Student: What is the starting design, and how does it sit?

Tutor: It is an 87-residue minibinder against a Vps5 domain-containing protein from Toxocara canis. Nothing here is measured: structures and effects on binding are all computed.

Student: Here is the target: MGDMEQMLNPLLRAVETIASYRRELSTNSRSFSKALSMLASCEENTALARALSHLTEAHENVAQQYAIQAERDTALLTELINEQLHIILTLKELFFERVKVWQNWQAAQQSLSKKKELKARYELAGRADRANQAKDEVTNVRVFASFWFYFIHL

And the starting binder: DSAVEQHIAFSELLIKEAEIMIRLSTDPDDIAEYRRILDELNSLKRELEALKRAGRRISSADLDRISSIADRTMEAIRRFRQKLRNQ

Tutor: The binder's first and third helices lie against an aromatic stretch of the target: F144, F147, W148, Y150 and F151. The acidic target residues E93, E97 and E137 flank it. We compare each mutant with the reference, the best design so far, and mutation positions always refer to the binder.

Student: Take A to I at position 9, F to W at 10 and I to V at 77. A9 grazes target W148, F10 meets F147, W148 and F151, and I77 touches L154. What happens to affinity?

Tutor: It is predicted to fall, and no reliable pose emerges. Larger side chains may crowd the aromatic patch, but no single mutation can be blamed.

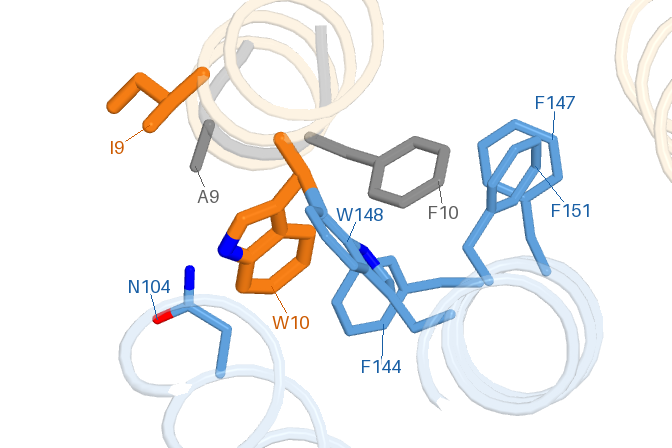
Positions 10 (F to W) and 9 (A to I) near target F147, W148 and F151, with old side chains gray, new ones orange and target residues blue. Each close-up shows one of several predicted models, with close polar atoms joined by dashes; the discussion ignores those that don't recur across predictions.

Student: D1 has no lasting target contact. How does D to S at position 1 affect the bound state?

Tutor: Its modelled stability is about the same, so the reference stays. The serine finds no steady partner either.

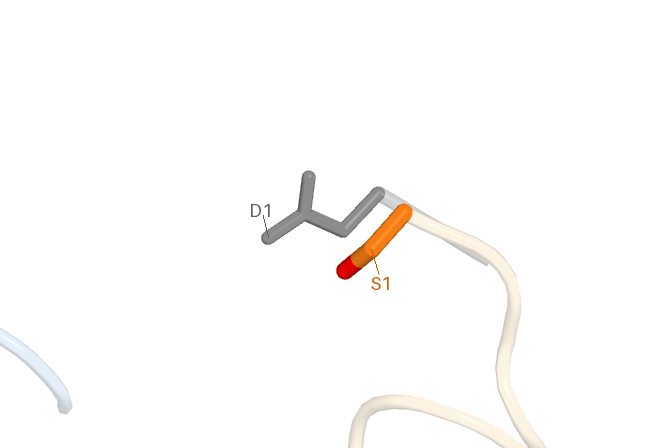
D to S at position 1, with no target residue close enough to draw.

Student: Do E to Q at position 17 and L to M at 84 make a stronger partner? E17 rests on target F151, and L84 brushes L91.

Tutor: No, a weaker one is predicted. The placement is uncertain, so contacts cannot explain why.

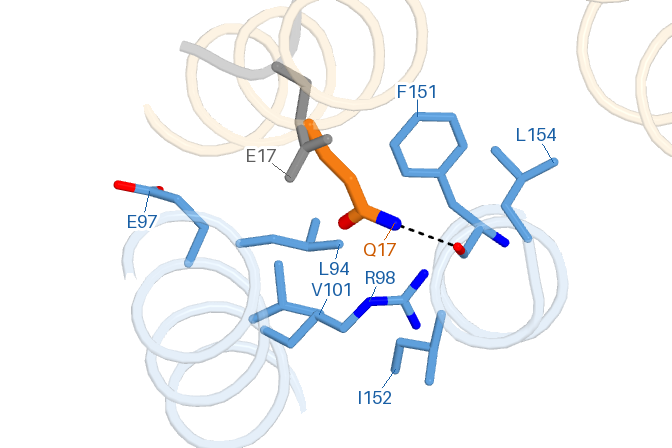
E to Q at position 17, near target E97, R98 and F151.

Student: I20 lies against target T90 and L94. What does I to R at position 20 do to affinity?

Tutor: Predicted affinity hardly moves, and the mutation is not kept. The arginine forms salt bridges with target E93 and E97, but binder E17 now sits close to E97. Repulsion between those acids may cancel the gain.

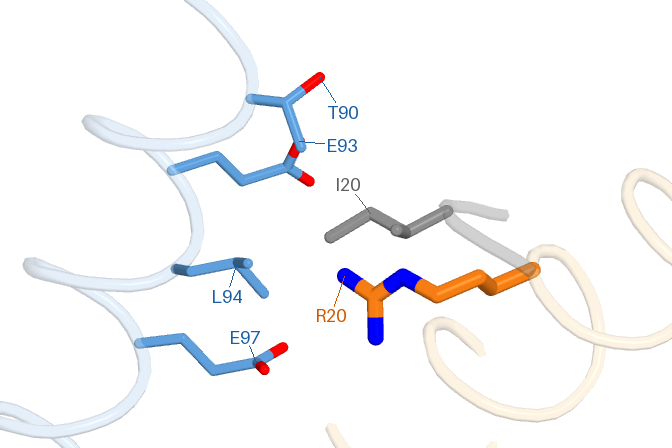
I to R at position 20, beside target T90, E93, L94 and E97.

Student: And the bound state with D to N at position 71, where the aspartate has no steady contact?

Tutor: It is stabilised in the prediction, making this the reference. N71 just reaches target F147, while binder R57 and I58 gain contacts with Q133 and N140. A neutral amide probably suits the edge of an aromatic patch better than a charge.

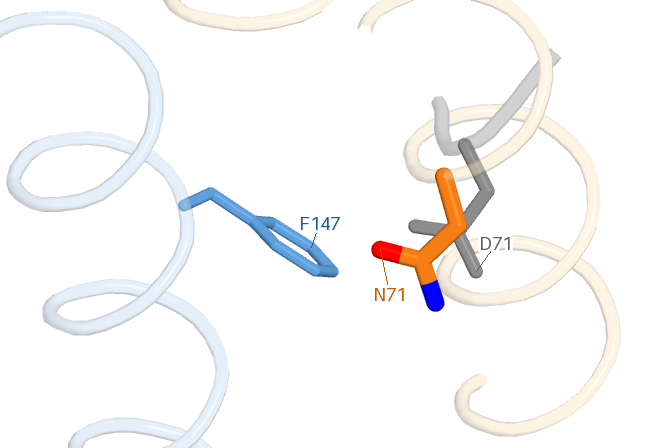
D to N at position 71, beside target F147.

Student: Consider F to M at position 10, N to S at 71 and R to D at 81. F10 sits among the target's aromatics, N71 skims F147, and R81 skims L94, F151 and L154. Is this a stronger partner?

Tutor: No, it is computed to be weaker. D81 and E17 form salt bridges with target R98, but M10 trades F151 for F144, binder L13 also leaves F151, and S71 has no steady contact. The lost packing may outweigh the new charge pairs.

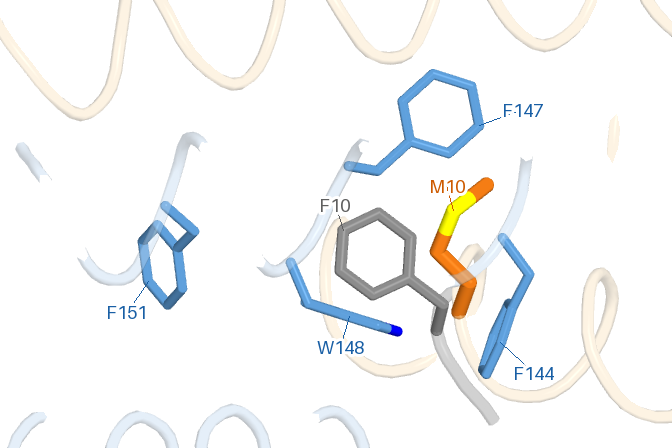
F to M at position 10, among target F144, F147, W148 and F151.

Student: What about affinity with E to Q at position 17 and I to R at 20 together? The old residues touch target F151 and L94, respectively.

Tutor: Predicted affinity rises, and both enter the reference. Q17 keeps F151 and hydrogen-bonds to target E97, while R20 pairs with E93 and E97. Each appeared earlier without a gain, so they may cooperate, the amide removing a repulsion where the arginine docks.

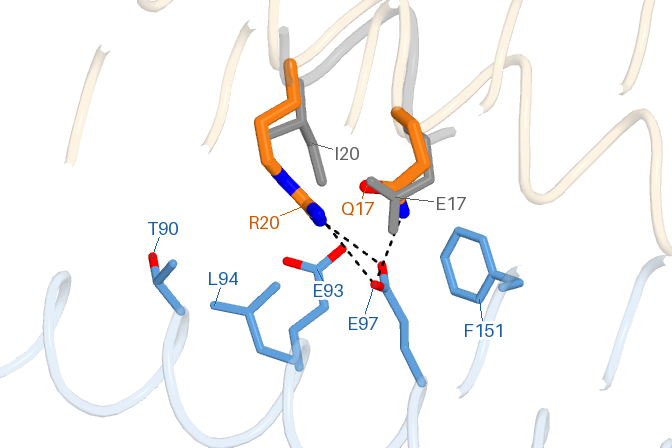
I to R at position 20 and E to Q at 17, near target E93, E97 and F151.

Student: Now H to M at position 7, A to M at 70 and R to I at 78. H7 hydrogen-bonds to target N140 and touches F144 and F147, A70 meets F147, and R78 meets L154. How does the bound state respond?

Tutor: It is modelled as more stable, so all three carry forward. M7 rests on F144, M70 spans F144 and F147, and I78 keeps L154. More nonpolar packing plausibly repays the lost hydrogen bond, though the credit cannot be divided.

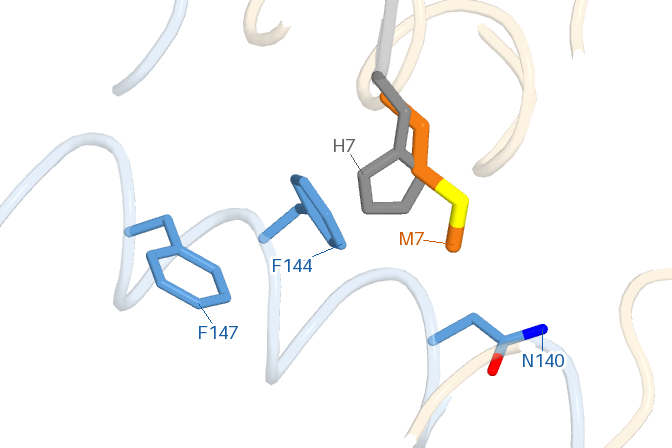
H to M at position 7, near target N140, F144 and F147.

Student: Do A to G at position 3, F to M at 10 and R to M at 57 strengthen the partner? A3 touches target N140, F10 now contacts F144, F147, W148 and F151, and R57 touches Q133 and pairs with E137.

Tutor: No, they are predicted to weaken it. G3 only grazes F144, M10 loses that ring, and M57 touches E137 without a salt bridge. Both mutants with M10 fare worse, hinting that phenylalanine fits better, though neither isolates it.

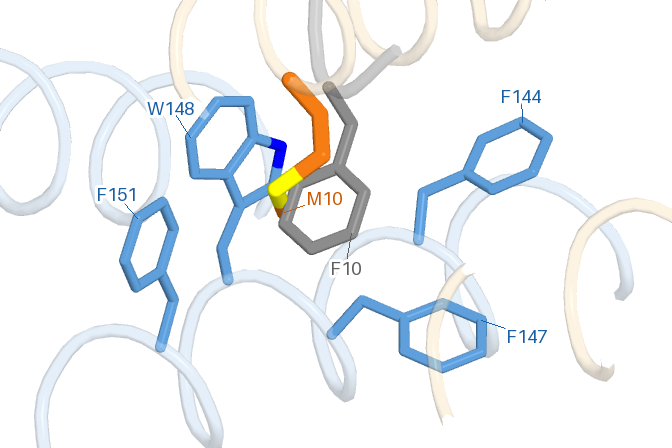
F to M at position 10, facing target F144, F147, W148 and F151.

Student: M74 nestles against target Y150, F151 and L154. What does M to L at position 74 do to affinity?

Tutor: It sharply reduces predicted affinity. The binder shifts, and L74 loses Y150 and scarcely reaches the other two. Methionine's long, flexible chain probably fits where a branched one cannot.

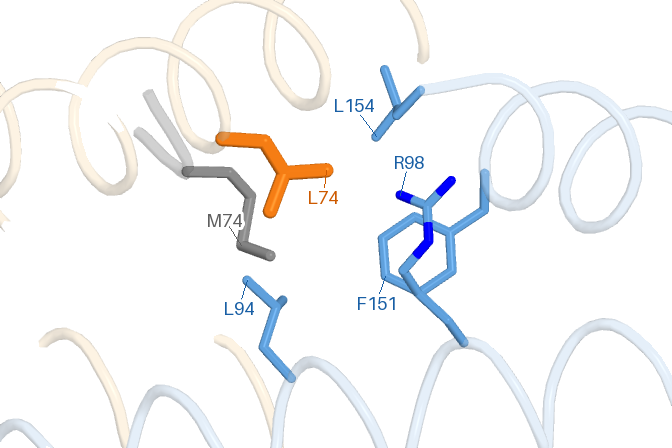
M to L at position 74 near target F151 and L154, with the old binder overlaid on the new pose.

Student: How does the bound state take M to R at position 7, L to W at 13 and R to N at 20? M7 touches target F144, L13 contacts E97, V101, W148 and F151, and R20 pairs with E97.

Tutor: It is strongly destabilised in the model, with no trustworthy pose. Charge beside F144, crowding at 13 and a lost salt bridge could each contribute.

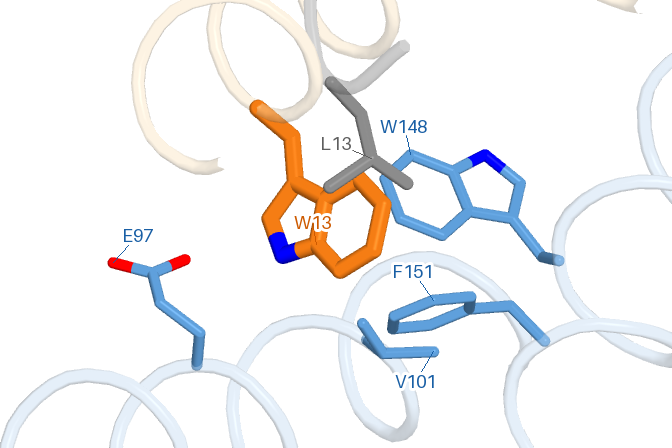
L to W at position 13, among target E97, V101, W148 and F151.

Student: Is the partner stronger with A to M at position 9, L to Q at 13 and I to F at 58? A9 rests on target W148, L13 occupies that same site, and I58 brushes N140.

Tutor: No, it is predicted to be far weaker, and its placement is unresolved. A polar glutamine in a largely nonpolar site is one suspect, added bulk at 9 or 58 another.

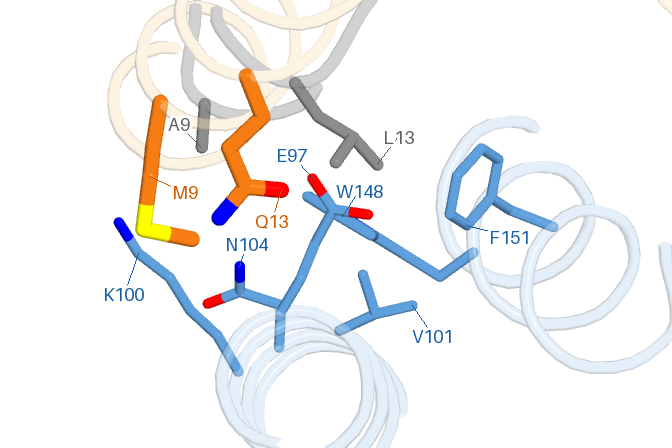
L to Q at position 13 and A to M at 9, overlaid on the earlier pose near target V101, W148 and F151.

Student: What happens to affinity with F to L at position 10, M to I at 70 and M to L at 74? Together the old residues cover the target's aromatic stretch.

Tutor: Computed affinity drops steeply, leaving no dependable pose. Leucine at 74 was damaging alone, so this says little about the other two.

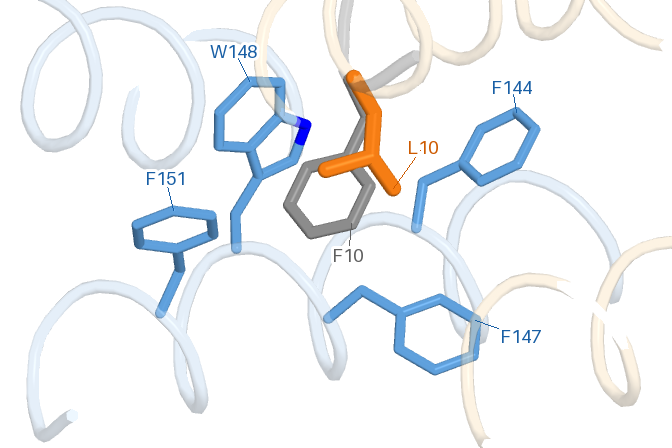
F to L at position 10, near target F144, F147, W148 and F151.

Student: R57 touches target Q133 and pairs with E137. How does R to F at position 57 affect the bound state?

Tutor: It is essentially unaltered in the prediction, so arginine stays. F57 keeps Q133 without the salt bridge, suggesting this loop's charge pair contributes little.

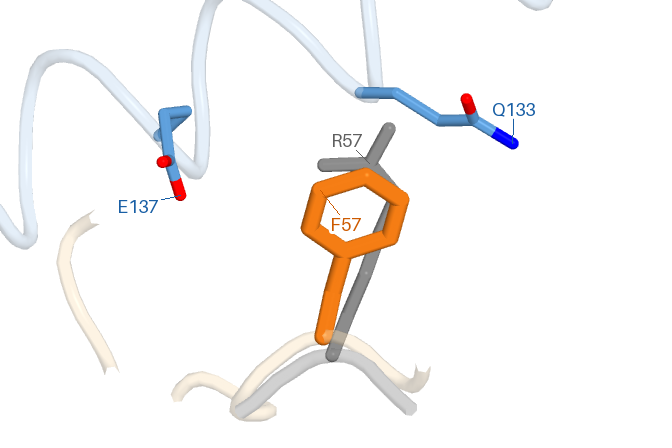
R to F at position 57, beside target Q133 and E137.

Student: Does L to I at position 13, against target E97, V101, W148 and F151, give a stronger partner?

Tutor: No, a much weaker one is expected, with no convincing pose. The two are isomers, so shape probably matters: isoleucine branches nearer the backbone and suits helices less well. Tryptophan and glutamine here also appeared only in much poorer mutants.

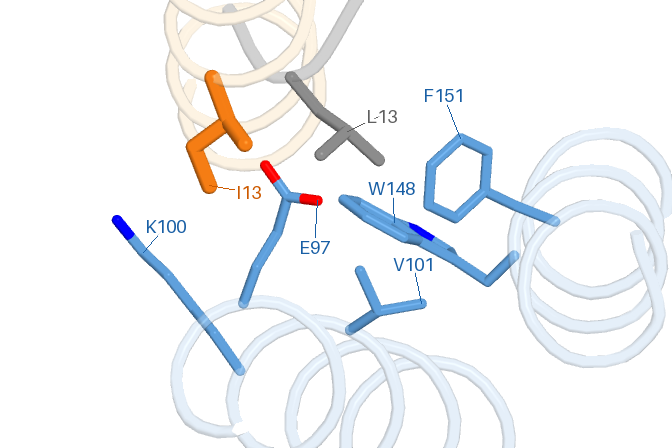
L to I at position 13, overlaid on the earlier pose near target V101, W148 and F151.

Student: R20 forms a salt bridge with target E97. What does R to H at position 20 do to affinity?

Tutor: Predicted affinity falls greatly, and the pose becomes uncertain. Histidine is shorter and mostly neutral, so it probably replaces neither arginine's salt bridge nor the original isoleucine's packing.

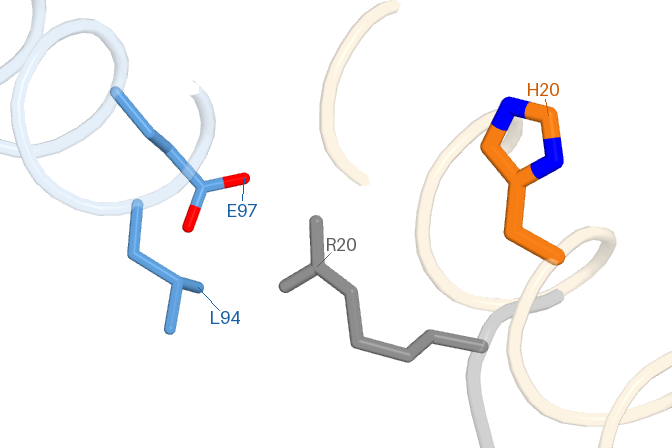
R to H at position 20, overlaid on the earlier pose near target L94 and E97.

Student: And the bound state with N to I at position 71, M to Y at 74 and I to L at 77? N71 rests on target F147, M74 on Y150, F151 and L154, and I77 on L154.

Tutor: The model shows it heavily destabilised, without a credible pose. A rigid tyrosine may not fit methionine's space, though the other mutations could share the blame.

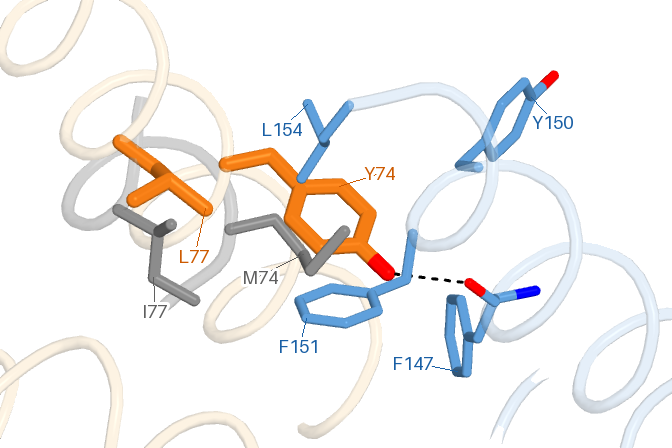
M to Y at position 74 and I to L at 77, near target Y150, F151 and L154.

Student: D1 now makes a backbone hydrogen bond to target S111. Does D to S at position 1 give a stronger partner here?

Tutor: Yes, a stronger one is predicted, and it becomes the reference. S1 keeps that bond, and binder L14 gains contact with target F151. The contacts hardly explain the gain, but this mutation was neutral earlier, so context seems to matter.

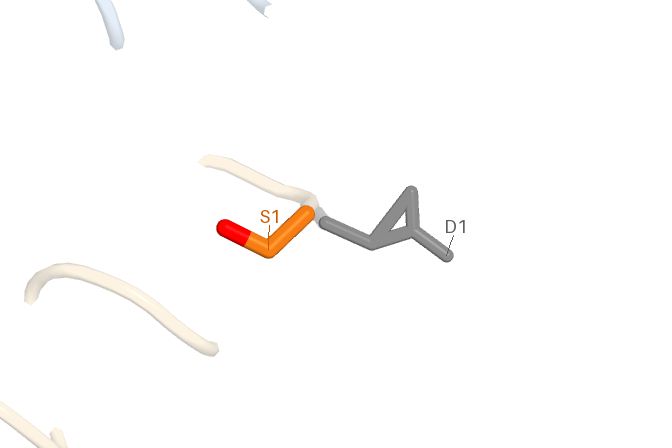
D to S at position 1, with no target residue within drawing range.

Student: Which design is best overall?

Tutor: That one, which is predicted to bind far better than the start, with a confidently modelled interface. It carries S1, M7, Q17, R20, M70, N71 and I78.

Its sequence is: SSAVEQMIAFSELLIKQAERMIRLSTDPDDIAEYRRILDELNSLKRELEALKRAGRRISSADLDRISSIMNRTMEAIIRFRQKLRNQ

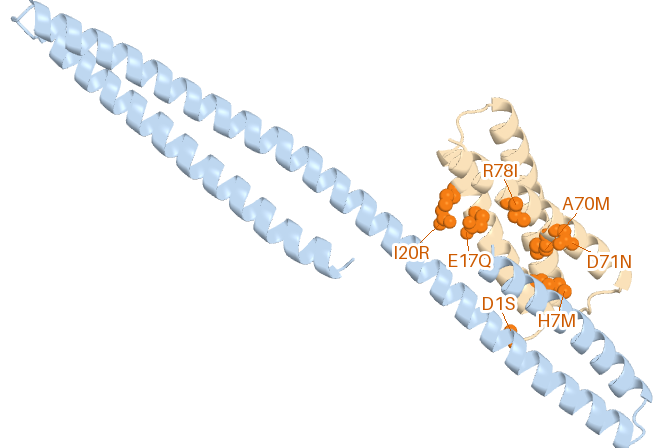
The final complex, with the target pale blue, the binder pale orange and side chains that differ from the start as orange spheres.

Student: So what does this target want from a binder?

Tutor: The predictions favor closely fitted nonpolar side chains over the target's aromatic stretch. Binder F10 sits at the centre, L13 lies against V101, W148 and F151, and M74 meets Y150, F151 and L154. Binder M7, M70 and I78, adopted together, extend that cover.

At the edges, they favor neutral N71 beside target F147, and Q17 with R20 facing target E97. Position 57 tolerates losing its charge. They disfavor even conservative swaps at 13 and 74, histidine at 20 and probably an acid at 17 alongside R20. Replacing F10 or enlarging A9 also looks risky, though that evidence comes only from combined mutations.